How can an antibody grip a surface made largely of loops, where acidic side chains mingle with tyrosines? Burying a carboxylate is costly unless a polar partner replaces its water, while aromatic rings need a close fit. This site, on a WapI family immunity protein from Eubacteriales, poses both problems.

Target: MKAVCEYNNNSIEIINFTHYAEDDIDGNPYNCTFTVKVVSNGFQGIAECECDYNGWMKFVDNLDKLYNFKINVVTLNDISYGSKVTFNLDNSGHIDISGVLYGEHAEQSLHFSFAADQTCLVNFIDELKIY

Starting antibody Fv: VH: EVKLHQSGAELVNPGASVKISCKAPGYKKTRRIHEWVKQRPGHGLEWIGEINLKKQKPNYNEKFKDKATFTADTSSNTAYMQLSSLTSDDSAVYYCAKHPHFYWGQGTTVTVSS VL: DIELTQSPSSMYASLGERVTITCKASQDVDENRNWFQQKPGKSPKTLIYHLDVLRDGVPSRFSGSGSGQDYSLIISSLEFEDMGIYYCLQGFGRLETFGGGTKLELK

Co-folded model of the target and the binder:
């Protein structure tokens, strides 16, 4: 799986999403892995992340709601290492993507913020929904 | 119930080394991080560090970087911790856990004779 | 290094009492904050993860809360089975620190 939102040489990419059904035994919420790559004004970061599958489906559903102006903030949380991506929609339809990616052991971090548009966001959402 | 299975208790001499195993039940090739925790009698929990089984990359608490060595065998889903140059301060129960501490091993008691 | 100060170190409480155990980090941390219960001779058991999420199978009388540097474990109505030692943990950046522990004893 590969989902990309790119605007004016800034981008967020989610790749290698995997839901590990065997981790659903005993209700383990750390049952999905994925990689987040961000390019923000010449700075780049790659973080490995984990989430709950219900949390993943909620994130995708909430992004769809955000695109349709039903809500104005959606956050994707890495429940293992603290990386975070936030999508903000203002009243004029402007989208801001911001957050933080952490490397291993907090040795690196990338704080980012960049603008996106609805066209790249809709493609991003459609690619996420494939899973 | 899913639990991690650790190797049995060890009675060792000062200056020796010991290797503790921690086997997850299972079967899946996954990016799994195993964590190691120390508990001396009458003391709290101390994080020793972690290892990513797929990457074979350890991350040590600085306090333990010269004491503990982590390895893993992904084909057997087993993580190992070797403790070296043992002293009486190393006498403790050592736990493994699957990150983020949802599954714990039963603990391995290491006793360093004096 | 991030230090955790867990309070109190020990306490006595009566059945049915509301119990609060607190942890304070030496700096702001993220939501990677957990609570554990340990019975004598047993492995620790996770109660709360990701700051305030109750692990499946943990009684609903347990809850977590907090922000910034401070977070708490709350037992709304103490049961006999809740006796033991409680530990907090923070894991910001995959570097983990345990609190010193709280021994909870029946009054």
């Amino acid at each position: 799986m590969k989902a990309v939102c790119e605007y004016n040489n800034n981008s967020i990419e989610i790749i290698n999403f995997t839901h590990y059904a065997e981790d659903d035994i005993d209700g383990n919420p750390y049952n999905c892995t994925f990689t987040v790559k961000v390019v923000s004004n010449g700075f780049q970061g790659i973080a490995e992340c984990e989430c709950d599958y219900n949390g993943w489906m909620k994130f995708v559903d909430n992004l769809d709601k955000l695109y349709n102006f039903k809500i104005n903030v959606v956050t994707l949380n890495d429940i293992s290492y603290g990386s975070k991506v936030t999508f903000n929609l203002d009243n004029s339809g402007h989208i801001d993507i911001s957050g933080v990616l952490y490397g291993e052991h907090a040795e690196q971090s990338l704080h980012f913020s960049f603008a996106a548009d609805q066209t790249c966001l809709v493609n991003f959402i459609d690619e996420l929904k494939i899973y | 119930e899913v639990k991690l299975h650790q190797s049995g208790a060890e009675l060792v001499n000062p200056g020796a080394s010991v290797k503790i195993s921690c086997k997850a039940p299972g079967y899946k090739k996954t990016r799994r991080i195993h964590e190691w925790v120390k508990q001396r009698p009458g003391h709290g929990l101390e994080w020793i560090g972690e290892i990513n089984l797929k990457k074979q990359k350890p991350n040590y608490n600085e306090k333990f970087k010269d004491k503990a060595t982590f390895t893993a065998d992904t084909s057997s889903n087993t993580a190992y911790m070797q403790l070296s140059s043992l002293t009486s301060d190393d006498s403790a129960v050592y736990y493994c856990a699957k990150h983020p501490h949802f599954y714990w091993g039963q603990g391995t008691t290491v006793t360093v004779s004096s | 290094d991030i230090e955790l100060t867990q309070s109190p170190s020990s306490m006595y409480a009566s059945l049915g009492e509301r119990v609060t155990i607190t942890c304070k980090a030496s700096q702001d941390v993220d939501e990677n904050r957990n609570w554990f219960q340990q019975k004598p001779g047993k492995s620790p058991k996770t109660l709360i993860y990701h700051l305030d999420v109750l692990r499946d199978g943990v009684p609903s009388r347990f809850s977590g809360s907090g922000s910034g540097q401070d977070y708490s474990l709350i037992i709304s109505s103490l049961e006999f089975e809740d006796m033991g030692i409680y530990y907090c943990l923070q894991g910001f950046g995959r570097l983990e620190t345990f609190g010193g522990g709280t021994k909870l004893e029946l009054k």

All structures and outcomes here are computed, and none is measured. Numbering runs sequentially along each chain. Each variant is compared with the working design, the best so far.

What does heavy K57R with light Y49S do?

Prediction: The modelled interaction gets weaker. Heavy K57, in CDR-H2, grazes target E104 and H105, and framework residue light Y49 grazes target Y30. The variant has no reliable pose, so neither the altered base nor the lost ring can be blamed.

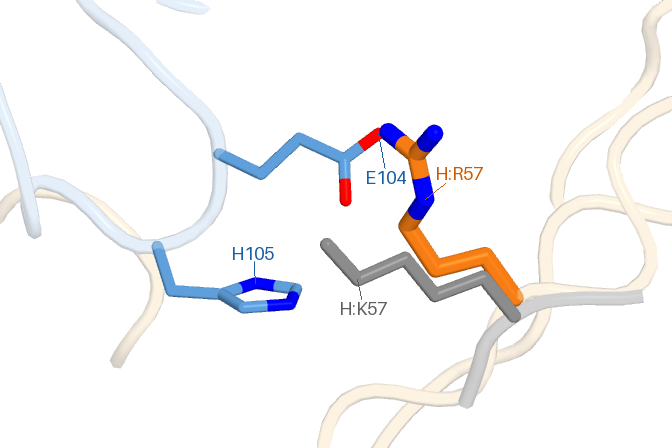
Heavy K57R near target E104 and H105, with the old side chain gray, the new one orange and target residues blue. Dashes in these pictures mark polar contacts in a single prediction; some don't hold up in repeat predictions, and the text doesn't count them.

How does heavy K28G with light N32H+E96L fare?

Prediction: Affinity is expected to decrease. Glycine removes the CDR-H1 side chain resting on target E22. Light N32 only skims target Y81 and G82, and light E96 has no steady partner. The model cannot place this variant confidently, leaving the cause open.

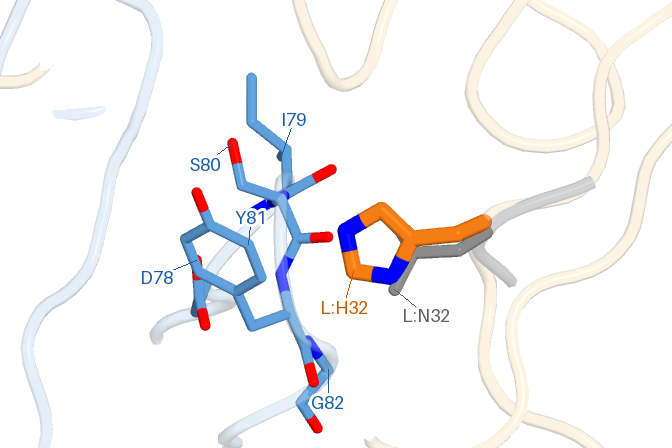
Light N32H overlaid near target S80, Y81 and G82.

What about heavy K28H+E50L with light G93V?

Prediction: Modelled binding is essentially unchanged. Heavy H28 trades target E22 for faint contact with target D23 and N28, while heavy position 50 still brushes target H105. In CDR-L3, valine exchanges a backbone hydrogen bond to target H105 for packing against it and target Y81. Gains and losses may cancel, and the starting design stays.

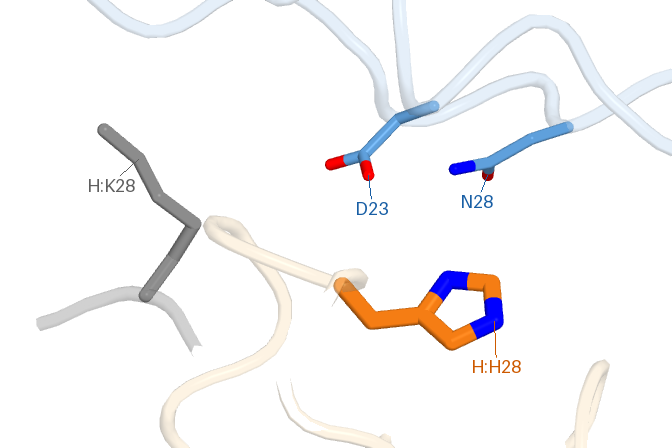
Heavy K28H beside target D23 and N28.

What follows from heavy R31K with light Y49W?

Prediction: The variant is less likely to bind, by the model. Heavy R31 lightly touches target E48, C49 and E50. Lysine keeps its charge, and tryptophan keeps an aromatic ring near target Y30, yet no dependable pose emerges. Conserving chemical class is evidently no guarantee.

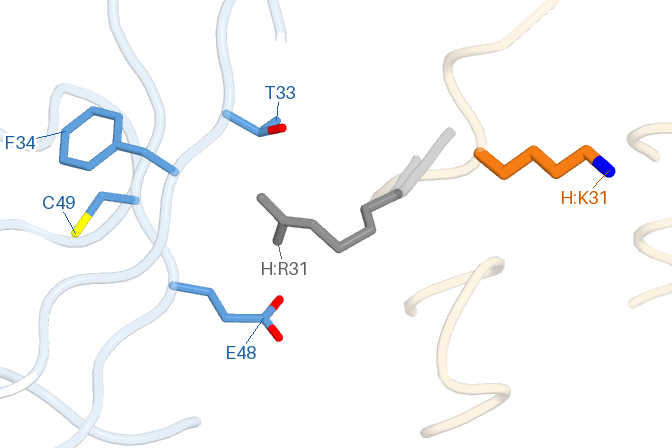
Heavy R31K overlaid near target T33, E48 and C49.

What does light R94T do alone?

Prediction: It destabilizes the modelled complex. This CDR-L3 arginine only grazes target H105, and the variant's pose is uncertain. That contact explains little, though positive charge may help near an acidic surface.

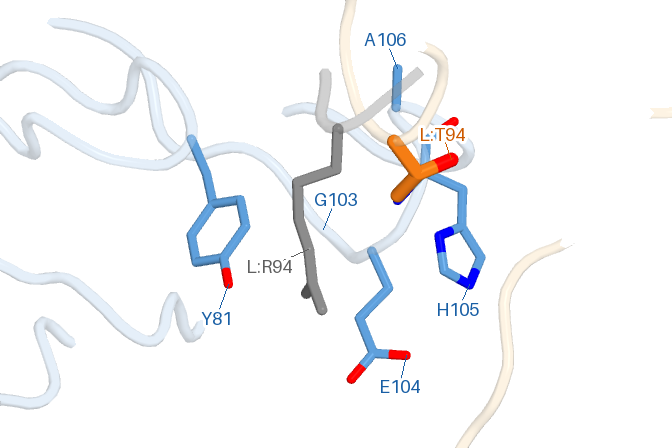
Light R94T overlaid near target E104, H105 and A106.

And heavy T30P?

Prediction: Computed affinity holds about level. The threonine's faint contact with target Y20 disappears and appears dispensable. Proline is not carried forward.

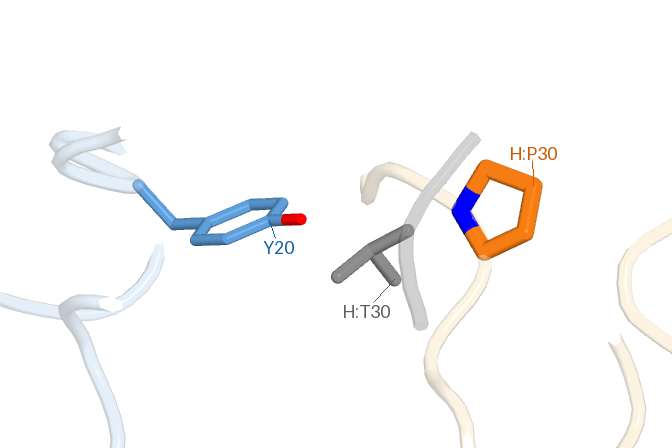
Heavy T30P beside target Y20.

How does heavy F102W fare in CDR-H3?

Prediction: Predicted binding is reduced. Phenylalanine lies against target Y30, whereas the tryptophan variant finds no convincing pose. The larger ring may crowd this target loop.

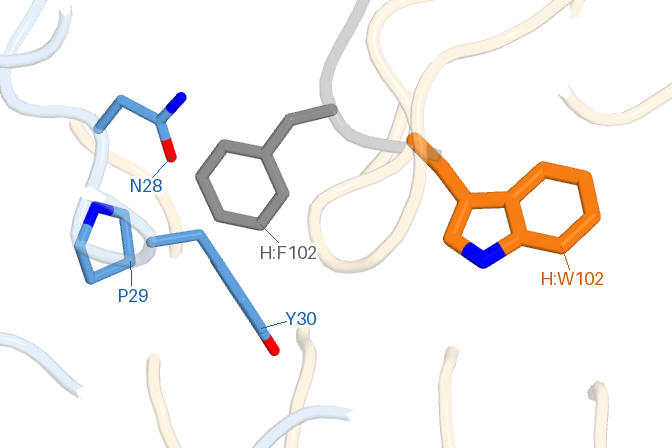
Heavy F102W overlaid near target N28, P29 and Y30.

What comes of heavy F102G with light V53L+G93K?

Prediction: The modelled interaction gets much stronger, and this becomes the working design. Heavy G102 gives up target Y30 and just brushes target N28. Light L53 newly grazes target D52, and light K93 packs against target A106 in place of the backbone bond to target H105. The pose shifts, bringing light Y49 against target D52 and heavy K3 into a salt bridge with target D26. Removing the ring may allow this reseating, but no substitution is tested alone.

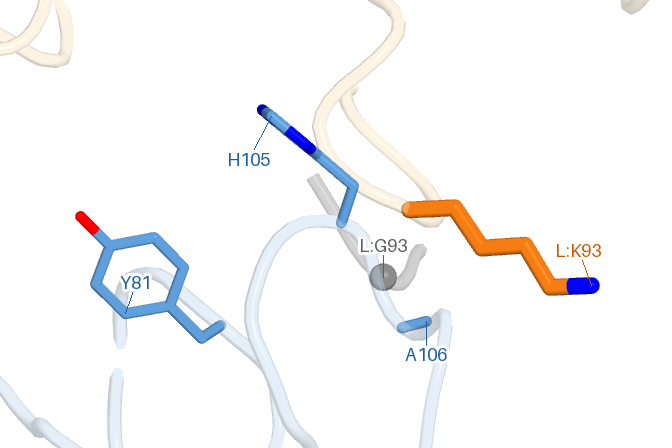
Light G93K beside target Y81, H105 and A106.

What about light Y49G+R55I?

Prediction: Expected affinity decreases sharply, and no reliable pose remains. Light Y49 now covers target P29, Y30, D52 and I79 and hydrogen-bonds to that aspartate. Light R55, in CDR-L2, bonds to the target G27 backbone and rests on target P29. Glycine and isoleucine offer no side-chain hydrogen bonds, so the pair probably strips away an anchor.

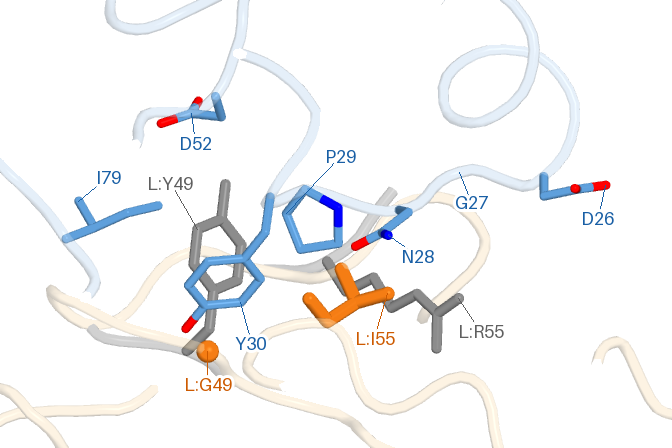
Light Y49G+R55I overlaid near target G27, P29, Y30, D52 and I79.

What does light G91H do in CDR-L3?

Prediction: Predicted binding is improved, and the histidine is kept. Glycine has no steady contact, but the imidazole packs against target S80 and hydrogen-bonds to its backbone. Heavy H99 also gains a bond to that backbone as light N32 loses one. Heavy K98 forms a salt bridge with target E50, while heavy K3 leaves target D26. A polar ring seems to suit this spot by filling space and satisfying the backbone together.

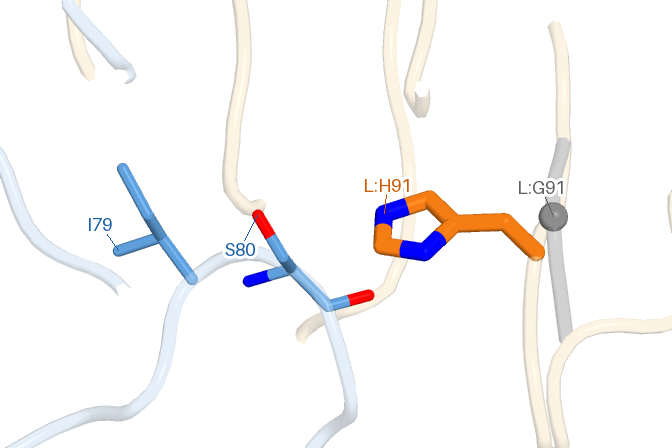
Light G91H beside target I79 and S80.

What happens with heavy K28G alone?

Prediction: The modelled interaction is about as strong as before, so the working design stands. By now the lysine only skims target E22, and glycine has no steady contact. In this pose, the side chain seems to contribute little.

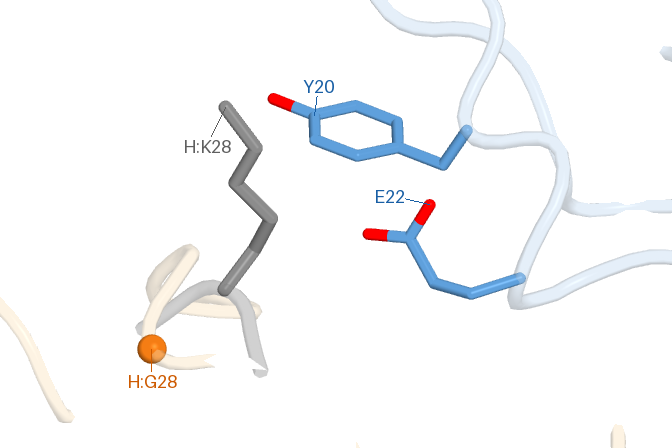
Heavy K28G beside target Y20 and E22.

How does light N32K+L95P fare?

Prediction: The pair is predicted to destabilize the complex. Light K32 turns slight contact into packing on target Y81, G82 and Y102, while light position 95 still has no steady partner. However, the pose shifts: heavy K55 loses its salt bridge to target E104, and heavy E50 approaches that same acid. Charge repulsion may help outweigh the added packing.

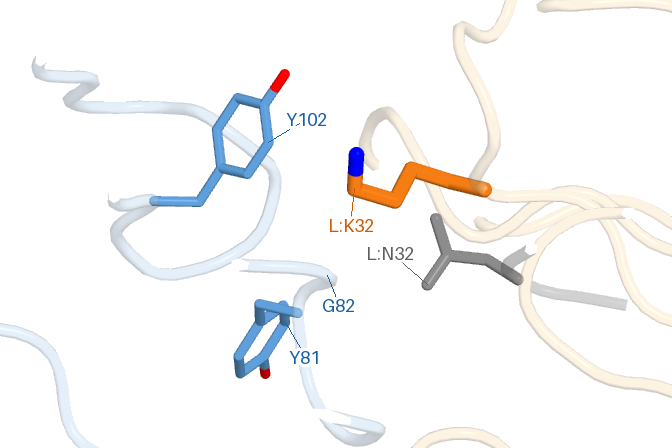
Light N32K beside target Y81, G82 and Y102.

What follows from heavy H99Y with light D30H+H91K?

Prediction: The variant is far less likely to bind, by the model. Heavy Y99 retains the histidine's contacts with target S80 and Y81. Light H30 loses the aspartate's salt bridge to target K84, and light K91 abandons target S80 for a hydrogen bond to target H105. The pose shifts, separating heavy N59 from target H105 and heavy P100 from target Y30. The light substitutions look the likelier causes, though neither is isolated.

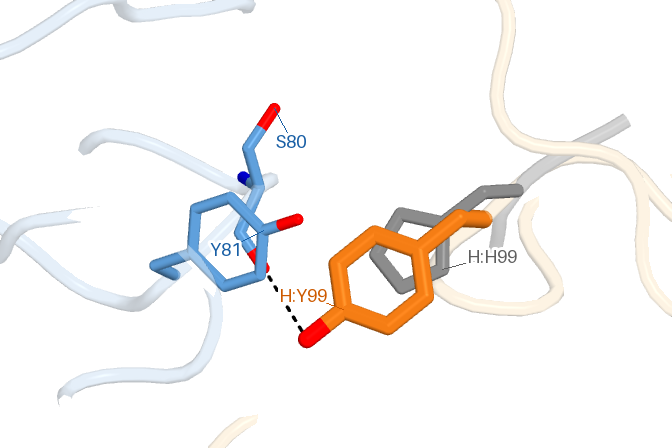
Heavy H99Y beside target S80 and Y81.

What does heavy I33F+H101F do?

Prediction: Predicted affinity increases, and both substitutions are kept. In CDR-H1, heavy F33 preserves packing on target Y81 and also reaches target E104, plausibly through its broader face. Heavy position 101 has no steady contact before or after, but could shape CDR-H3. Heavy E50 and Y103 gain hydrogen bonds to target H105 and N28 respectively, while heavy K98 loses its salt bridge.

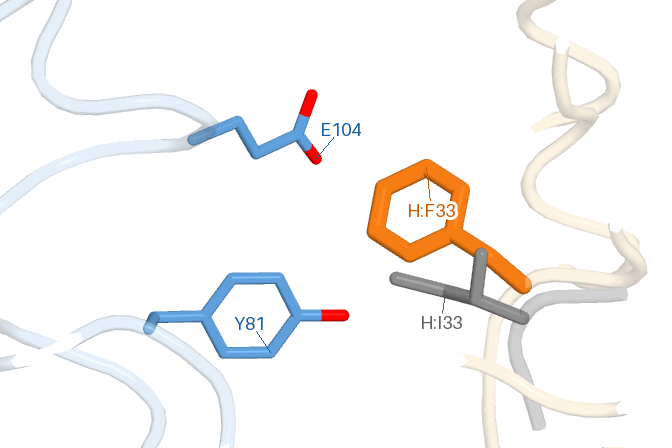
Heavy I33F beside target Y81 and E104.

The best design overall carries heavy I33F+H101F+F102G and light V53L+G91H+G93K. It has a confidently modelled interface and much stronger predicted binding than the start.

Final design: VH: EVKLHQSGAELVNPGASVKISCKAPGYKKTRRFHEWVKQRPGHGLEWIGEINLKKQKPNYNEKFKDKATFTADTSSNTAYMQLSSLTSDDSAVYYCAKHPFGYWGQGTTVTVSS VL: DIELTQSPSSMYASLGERVTITCKASQDVDENRNWFQQKPGKSPKTLIYHLDLLRDGVPSRFSGSGSGQDYSLIISSLEFEDMGIYYCLQHFKRLETFGGGTKLELK

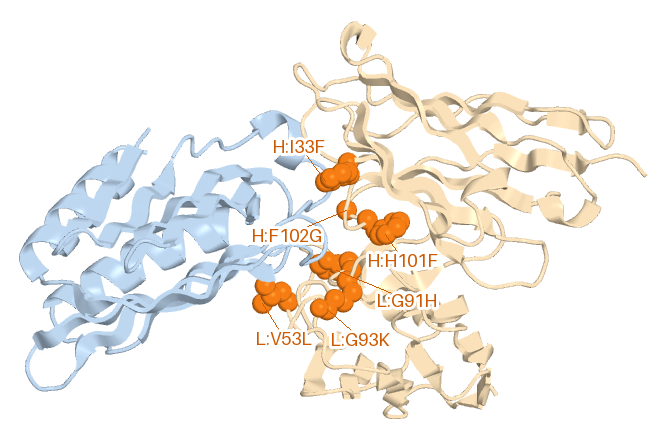
The final complex, with the target pale blue, the binder pale orange and side chains that differ from the start as orange spheres.

The predictions favor rings around target S80 and Y81: histidines at light 91 and heavy 99 that bond to the backbone, and phenylalanine at heavy 33. They favor keeping light Y49 and R55 against the target loop from D26 to Y30, with heavy Y103 bonding to target N28. Heavy E50 and N59 supply polar partners for target H105. Charges pair locally, light D30 and E31 with target K84 and heavy R32 with target E50.

Heavy G102 and light L53 and K93 are supported only as a group. The predictions argue against tryptophan at heavy 102, threonine at light 94, and combinations that remove light Y49, give up the target K84 salt bridge or push an acid toward target E104.